Mutating an antibody Fv against an AbiEii/AbiGii family nucleotidyl transferase

The target is a nucleotidyl transferase AbiEii/AbiGii toxin family protein from Actinomycetes, possibly a single domain of it: MCWSTSRSTRRPTGHQTASVAGPTFGLEEHAGRKVIALFDRGEARDFADVYVLAQRYDKDRLLAWAAEVDAGFSLAVFADMTGAVSRFGDDELPVNAEETAALRKFFTAWAAELRTPES

The starting Fv, numbered sequentially along each chain: VH: DVQLVESGGGLVQPGGSRKLSCSASGFTFSKYHMHWVRQAPEKGLEWVAYIWKSAGIAYYADTVKGRFTISRDDPKNTLFLQMTSLRSEDTAMYYCVRRTVGDTPTSLFFWGQGTTLTVSS VL: DIVMTQATSSVPVTPGESVSISCRSSKSLRRRNFPDYLYWFLQRPGQSPQLLIYRASNRASGVPDRFSGSGSGTAFTLTISRLEAEDVGVYYCMQENGNPPTFGAGTKLELK

Computed backbone of the complex, before any changes:
Amino acid sequence: MCWSTSRSTRRPTGHQTASVAGPTFGLEEHAGRKVIALFDRGEARDFADVYVLAQRYDKDRLLAWAAEVDAGFSLAVFADMTGAVSRFGDDELPVNAEETAALRKFFTAWAAELRTPES
Amino acid sequence: DVQLVESGGGLVQPGGSRKLSCSASGFTFSKYHMHWVRQAPEKGLEWVAYIWKSAGIAYYADTVKGRFTISRDDPKNTLFLQMTSLRSEDTAMYYCVRRTVGDTPTSLFFWGQGTTLTVSS
Amino acid sequence: DIVMTQATSSVPVTPGESVSISCRSSKSLRRRNFPDYLYWFLQRPGQSPQLLIYRASNRASGVPDRFSGSGSGTAFTLTISRLEAEDVGVYYCMQENGNPPTFGAGTKLELK
């Protein structure tokens, strides 16, 4: 679903009922903006931040929230960005050593899920 | 063989409605993002809408928001574009486009042959 | 929306010559750690567009090596060396750096 007249700004459009923008809207917008940071920048911190959120929220939900926050969100580009985790050394990812392997496995699996099969 | 066959075009009066269809074969339709792209002589190519391989997330160009609805019926391998409040500037060839996501796919974009919509009084 | 500009609408060409087509974007298409999301399509008369170049400089499968893409950021070029008669048609650049994807207005190559 697309935001009807939404701007490219990061503000939610005019409002949304209390049920839509209820007590969790700030958490959903925050999560969506972290996914957008990974989409836009793709820095090591952005991977770590999204990895942490993915421990609490489903990947599809995170994607939907990103799409709501920023109409410019492109799933094709995001699929490539998730695969870029391989470009960082272990010491560049701001997680402890035990989490580094799990983080790489998570993004490698997510990139594969986002890609279409080749036949 | 991969095929995308658009239908449903034709002549429509301004303010009218029309539903375009795109019939897909030769690939697993449900695994692909699908797009509508149109081409008018004055405007060239213009992206209209796309829908994720998981129905429920769709994007629209500002020029069509509120008037057009993209949808898909995965069991029937069919993509749709419901158009309402049609204007003369909607006159175009409408293409169904399969978008492949990946690093080195052999076919990133597969275009149908198009169907022509003419909005004229 | 990112506006894609192809300043030249038509270029008369002769088989065997080299031709370059320019495309500019209103916003940088540069991404950290990635090639730019810039694409080139050819539409021959009576046909649907076909992809030539993806991510600024990569040839699509089956595209002859006389086609090459270059540039980054806001300025991109498609170069056709040793042009053949079958290369006539309209060339479009497109960005997919963000939504919506947007196209240039096209540059037509026509014989003579």

Nothing here was measured; all structures and effects on binding are computed predictions.

Step 1 combines VH T100→V in CDR-H3 with VL P101→Y in CDR-L3, and the modelled interaction gets stronger. Valine rests against target T116 as threonine did, while tyrosine brushes target S74, L75 and A76, where proline made no lasting contact. Nearby, VH V101 loses its hydrogen bonds to T116, but VH H33 gains one to the target's L114 backbone, and VL R31 forms a salt bridge with target D40. Either mutation could be responsible, and both enter the parent, the best design so far.

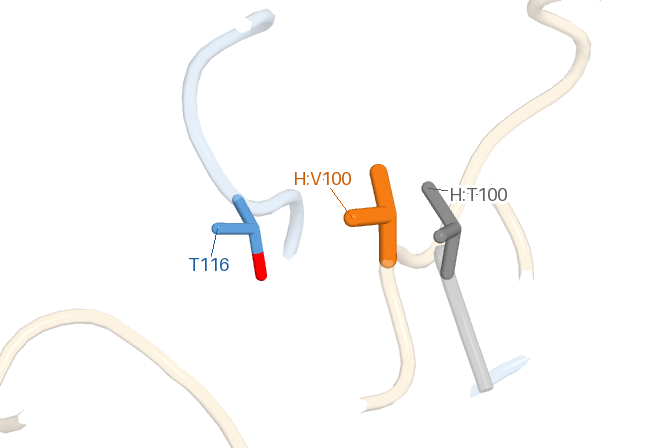
VH T100→V beside target T116, with the old side chain gray, the new one orange and target residues blue. Throughout, dashed lines are the polar contacts of just the one model drawn; the discussion ignores those that don't recur across predictions.

Step 2 makes VH V101→K and VL F34→D, the latter in CDR-L1. The variant ranks far lower and cannot be placed reliably on the target. In the parent, V101 touches target A76 and R115, and F34 lies across target D80, M81 and A84. Lysine would put positive charge near R115 and aspartate negative charge near D80, so both plausibly trade packing for repulsion.

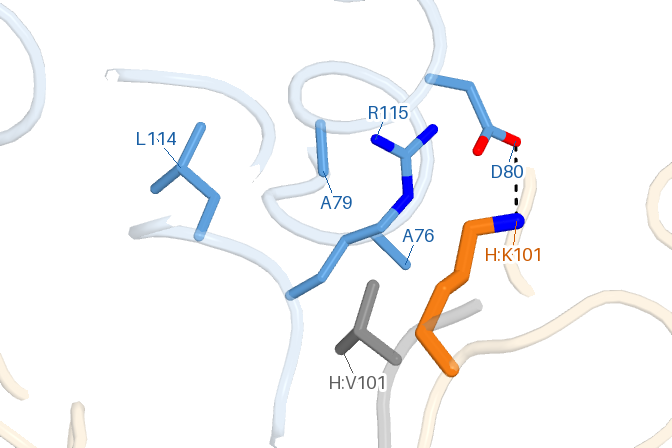
VH V101→K with target A76, A79, D80, L114 and R115.

Step 3 tries VH S54→N in CDR-H2, VH V100→G and VL R55→K in CDR-L2, and is predicted to bind much more weakly. Asparagine does not keep serine's hydrogen bond to target D60, and glycine only grazes target T116. Lysine preserves the salt bridge to target D80, though neighbouring VL Y37 stops packing there. The new H33 and R31 bonds from step 1 also go, so the cost may be spread across several sites.

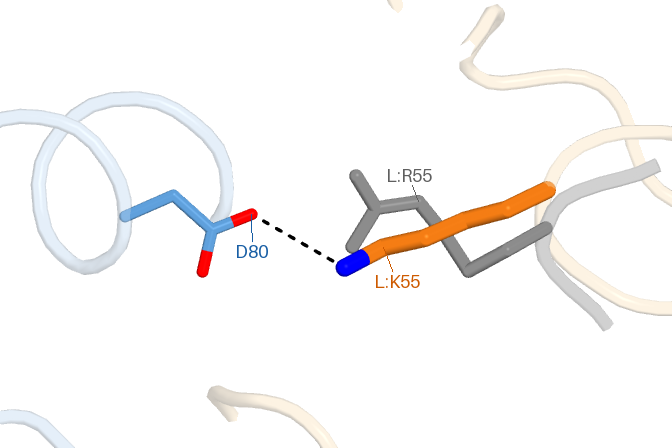
VL R55→K beside target D80.

In step 4, VH V100→T, VL R31→H and VL N99→L give a much lower rank and no dependable pose. Threonine is just the starting residue, which makes the VL mutations the likelier cause. R31 bonds to the target's F39 backbone, pairs with D40 and leans on V77, a lot to ask of a shorter, mostly neutral histidine. N99, in CDR-L3, hydrogen-bonds to the target's G72–F73 backbone, which a leucine side chain cannot do.

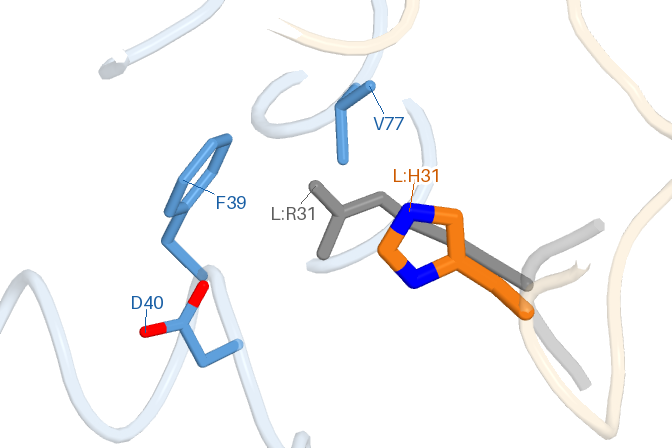
VL R31→H overlaid on the parent's pose, with target F39, D40 and V77.

With VH K31→Y in CDR-H1, VH V100→H and VL N99→Y, step 5 ranks lower. Y31 sits more firmly on target P117 than lysine did, and H100 still meets target T116. Y99 covers target A71 through F73 and keeps the backbone pairing with G72, but loses the hydrogen bond to F73. The pose shifts, VL E96 loses its bond to target S74, and VH D103 approaches the like-charged target D80. The added aromatic contact apparently does not pay for this.

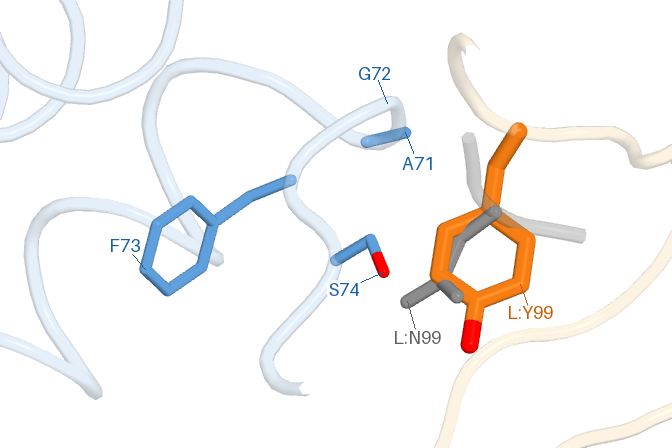
VL N99→Y with target A71, G72, F73 and S74.

Step 6 pairs VL F34→L with VL Y101→E, and the modelled interaction gets much weaker. Leucine keeps target D80 and M81 but no longer reaches A84, while glutamate gives up tyrosine's light contact with target S74 through A76. VL Y37, VL N99 and VH Y59 lose packing too. The two rings may help seat the surrounding loops, though their contributions cannot be separated.

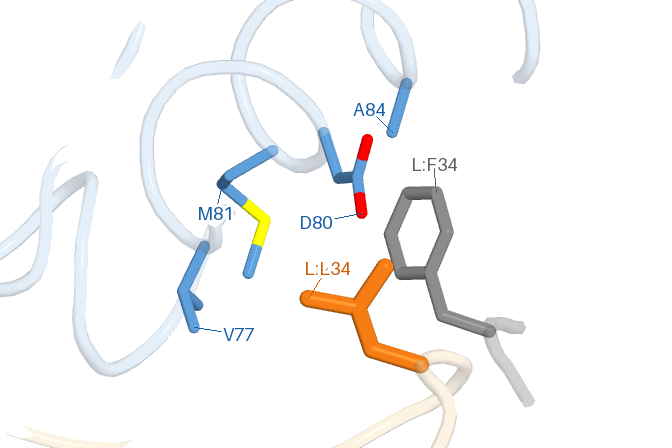
VL F34→L with target V77, D80, M81 and A84.

Step 7 brings VH I57→V, VH V101→I and VL N97→T, and is predicted to bind more tightly. Isoleucine retains target A76 and R115, and its extra carbon reaches L75, a natural partner for a hydrophobic side chain. In CDR-H2, position 57 moves from charged target D60 to nonpolar A64. T97 skims target S74 and V77 much as asparagine did. Better matching of nonpolar surfaces is a reasonable explanation, and all three mutations are carried forward.

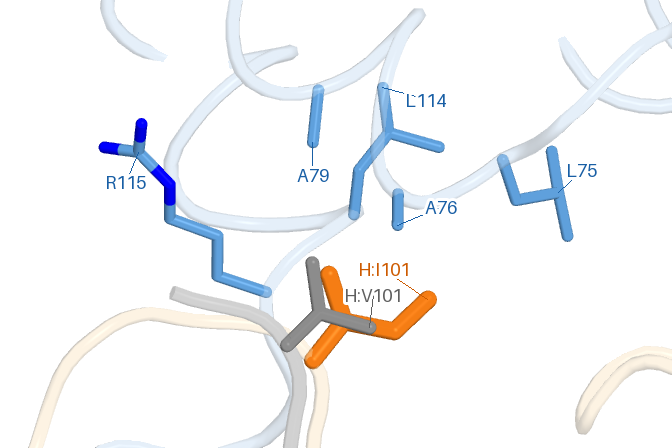
VH V101→I with target L75, A76, A79, L114 and R115.

After VH G56→F, VH S107→D and VL G98→S in step 8, the design ranks higher. Glycine offered the target nothing, whereas phenylalanine lies over A64 and A67, whose small side chains leave room for a ring on the helix face. D107, in CDR-H3, gains only a glancing contact with target S119, and S98 stays lightly against target G72 and S74. VH Y59 leaves A67 and F73, and VH H33 loses its bond to L114. The ring is the most visible gain, though it is not tested alone, and this variant becomes the parent.

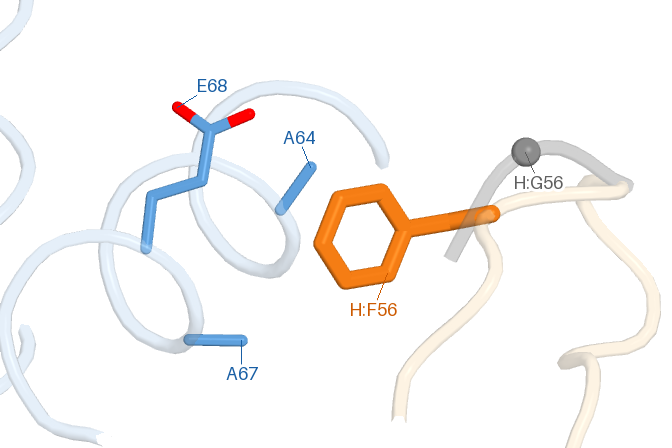
VH G56→F with target A64, A67 and E68.

Step 9 introduces VH A58→I in CDR-H2 and VH P105→D in CDR-H3, and the modelled interaction weakens. Neither position holds a contact before or after, and the only difference is that VL Y37 picks up target A76. The contacts do not explain the result; an effect on loop shape is possible.

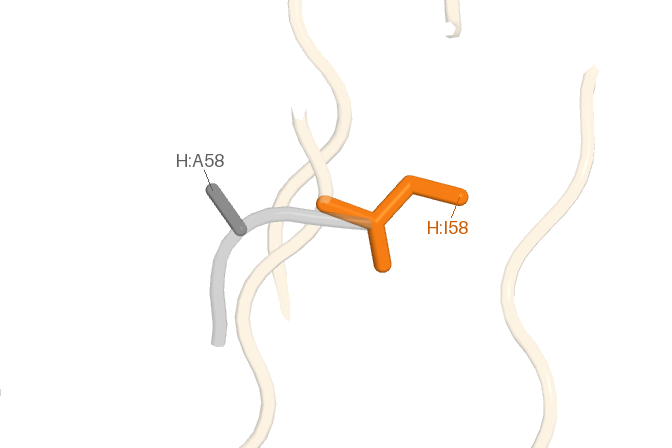
VH A58→I, with no target residue near enough to draw.

Step 10, with VH H33→S, VH A55→G and VH F56→A, is predicted to bind more weakly. Serine, in CDR-H1, loses histidine's contact with target L75, and A56 touches target D60 instead of covering A64 and A67. Position 55 stays out of contact. VH I101 also comes off L75 and VH W52 off F73. Despite some new packing elsewhere, the smaller side chains seem to leave this hydrophobic patch poorly covered.

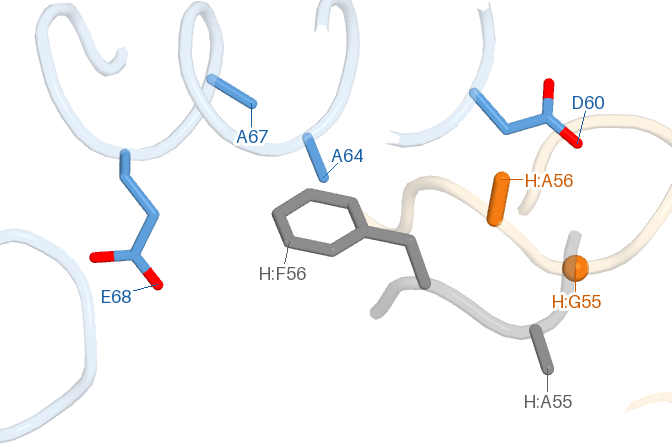
VH F56→A and A55→G with target D60, A64, A67 and E68.

For step 11 the mutations are VH Y32→L, VL R32→Y and VL Y37→L, and the variant ranks lower. Each removes a hydrogen bond: VH Y32 to the target's P117 backbone, VL R32 to its R41 backbone, and VL Y37 to D80. The replacements still touch the target, at T116, R87 and A76–V77 respectively. Removing VL R32 also relieves a like-charge approach to R87, but packing alone seems a poor substitute for these polar contacts.

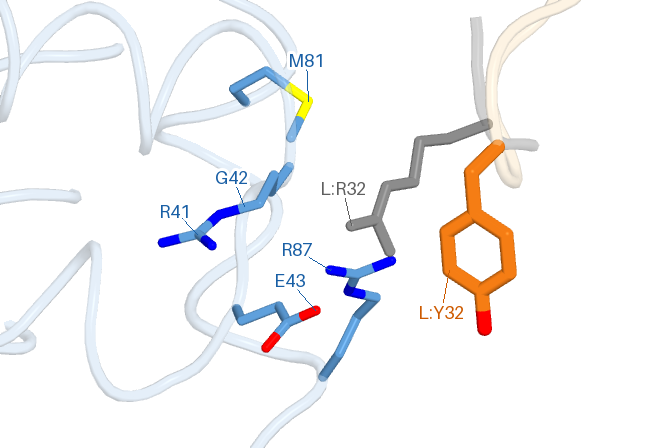
VL R32→Y with target R41, G42, E43, M81 and R87.

Step 12 combines VH F56→G, VL S98→G and VL N99→L, and predicted binding is far weaker. Contact with target A64 and A67 goes with the ring, while position 98 keeps its faint contacts. Leucine lies against target G72 and F73 without N99's hydrogen bonds to the A71 and G72 backbone. Every variant that replaces N99 ranks lower, which suggests that this loop favors a small polar partner, though other mutations always accompany the change.

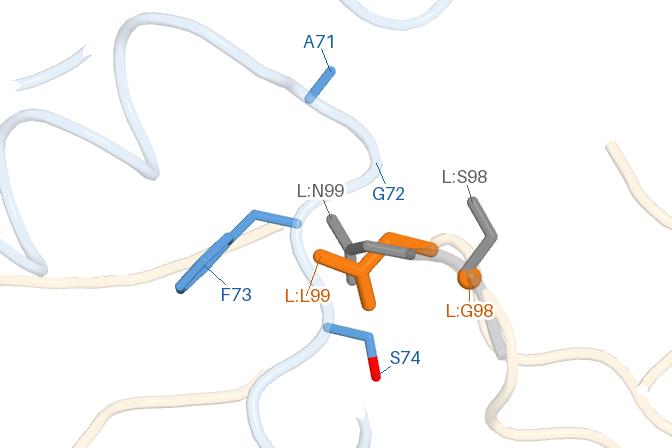
VL N99→L and S98→G with target A71, G72, F73 and S74.

Step 13 makes VH W52→R, VH V100→I and VL F34→L, and ranks far lower. The Fv adopts a different pose. Tryptophan, in CDR-H2, had covered target L63, A67, F73 and L75; arginine instead bonds to the F39 and D40 backbone. L34 moves from target D80 to L63, A64 and L75, and position 100 from T116 and P117 to the edge of G72. Putting a charge in place of the large ring probably removes an anchor for the original orientation.

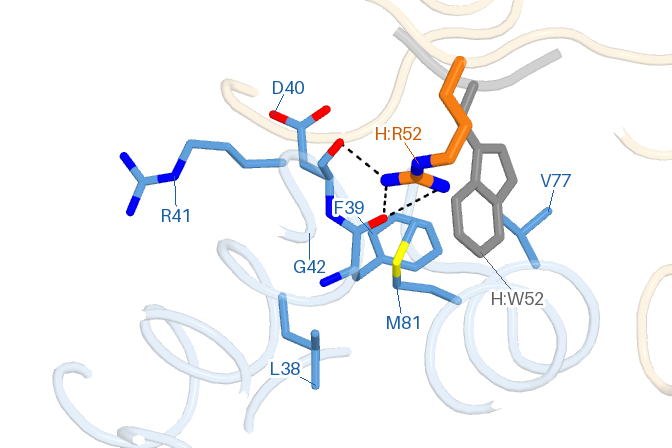
VH W52→R, with the parent overlaid on the variant's pose and target L38, F39, D40, R41, G42, V77 and M81 drawn.

In step 14, VL R31→M and VL Y101→N leave the design ranked much lower, with its placement uncertain. In the parent, R31 lies along target F39 and V77, and Y101 is lightly against S74 and L75. Methionine offers a long nonpolar chain without the charge, and asparagine lacks the ring. Either loss could matter, in keeping with steps 4 and 6.

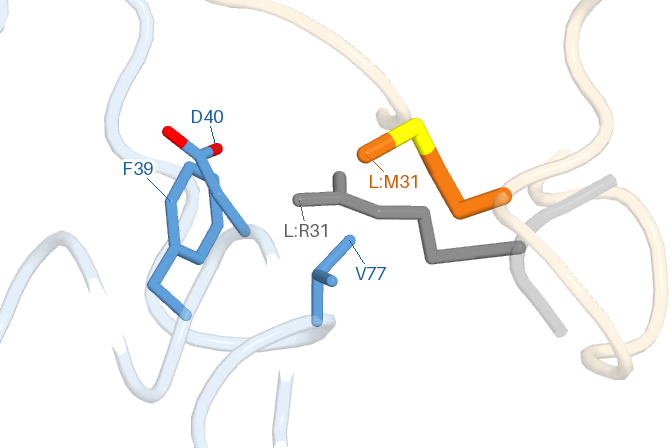
VL R31→M overlaid on the parent's pose, with target F39, D40 and V77.

The best design overall is the step 8 variant, which ranks far higher than the start and has a confidently predicted interface. It carries VH G56→F, I57→V, T100→V, V101→I and S107→D, with VL N97→T, G98→S and P101→Y.

Its sequence is: VH: DVQLVESGGGLVQPGGSRKLSCSASGFTFSKYHMHWVRQAPEKGLEWVAYIWKSAFVAYYADTVKGRFTISRDDPKNTLFLQMTSLRSEDTAMYYCVRRVIGDTPTDLFFWGQGTTLTVSS VL: DIVMTQATSSVPVTPGESVSISCRSSKSLRRRNFPDYLYWFLQRPGQSPQLLIYRASNRASGVPDRFSGSGSGTAFTLTISRLEAEDVGVYYCMQETSNPYTFGAGTKLELK

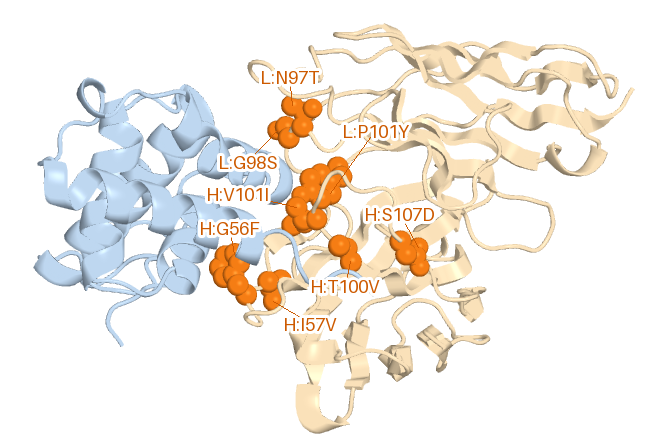
The final complex, with the target pale blue, the Fv pale orange and side chains that differ from the start as orange spheres.

The predictions favor bulky, uncharged side chains over the target's nonpolar patch of L63, A64, A67, F73, L75 and A76, supplied by VH W52, F56, I101 and H33. They favor polar partners for exposed target backbone: VL N99 at A71 and G72, VL E96 at S74, VL R32 at R41, VH K53 at E113 and VH Y32 at P117. Target D80 takes a positive charge from VL R55, a hydroxyl from VL Y37 and a ring from VL F34. Arginine at VL 31, along target F39 and V77, and tyrosine at VL 101 also look worth keeping.

The models disfavor putting charge into the packing positions, shrinking the aromatic residues and trading hydrogen bonds for hydrophobic bulk, and even positions out of contact are not necessarily free to change. Since every step changes several residues, these preferences are firmer as a pattern than for any single position.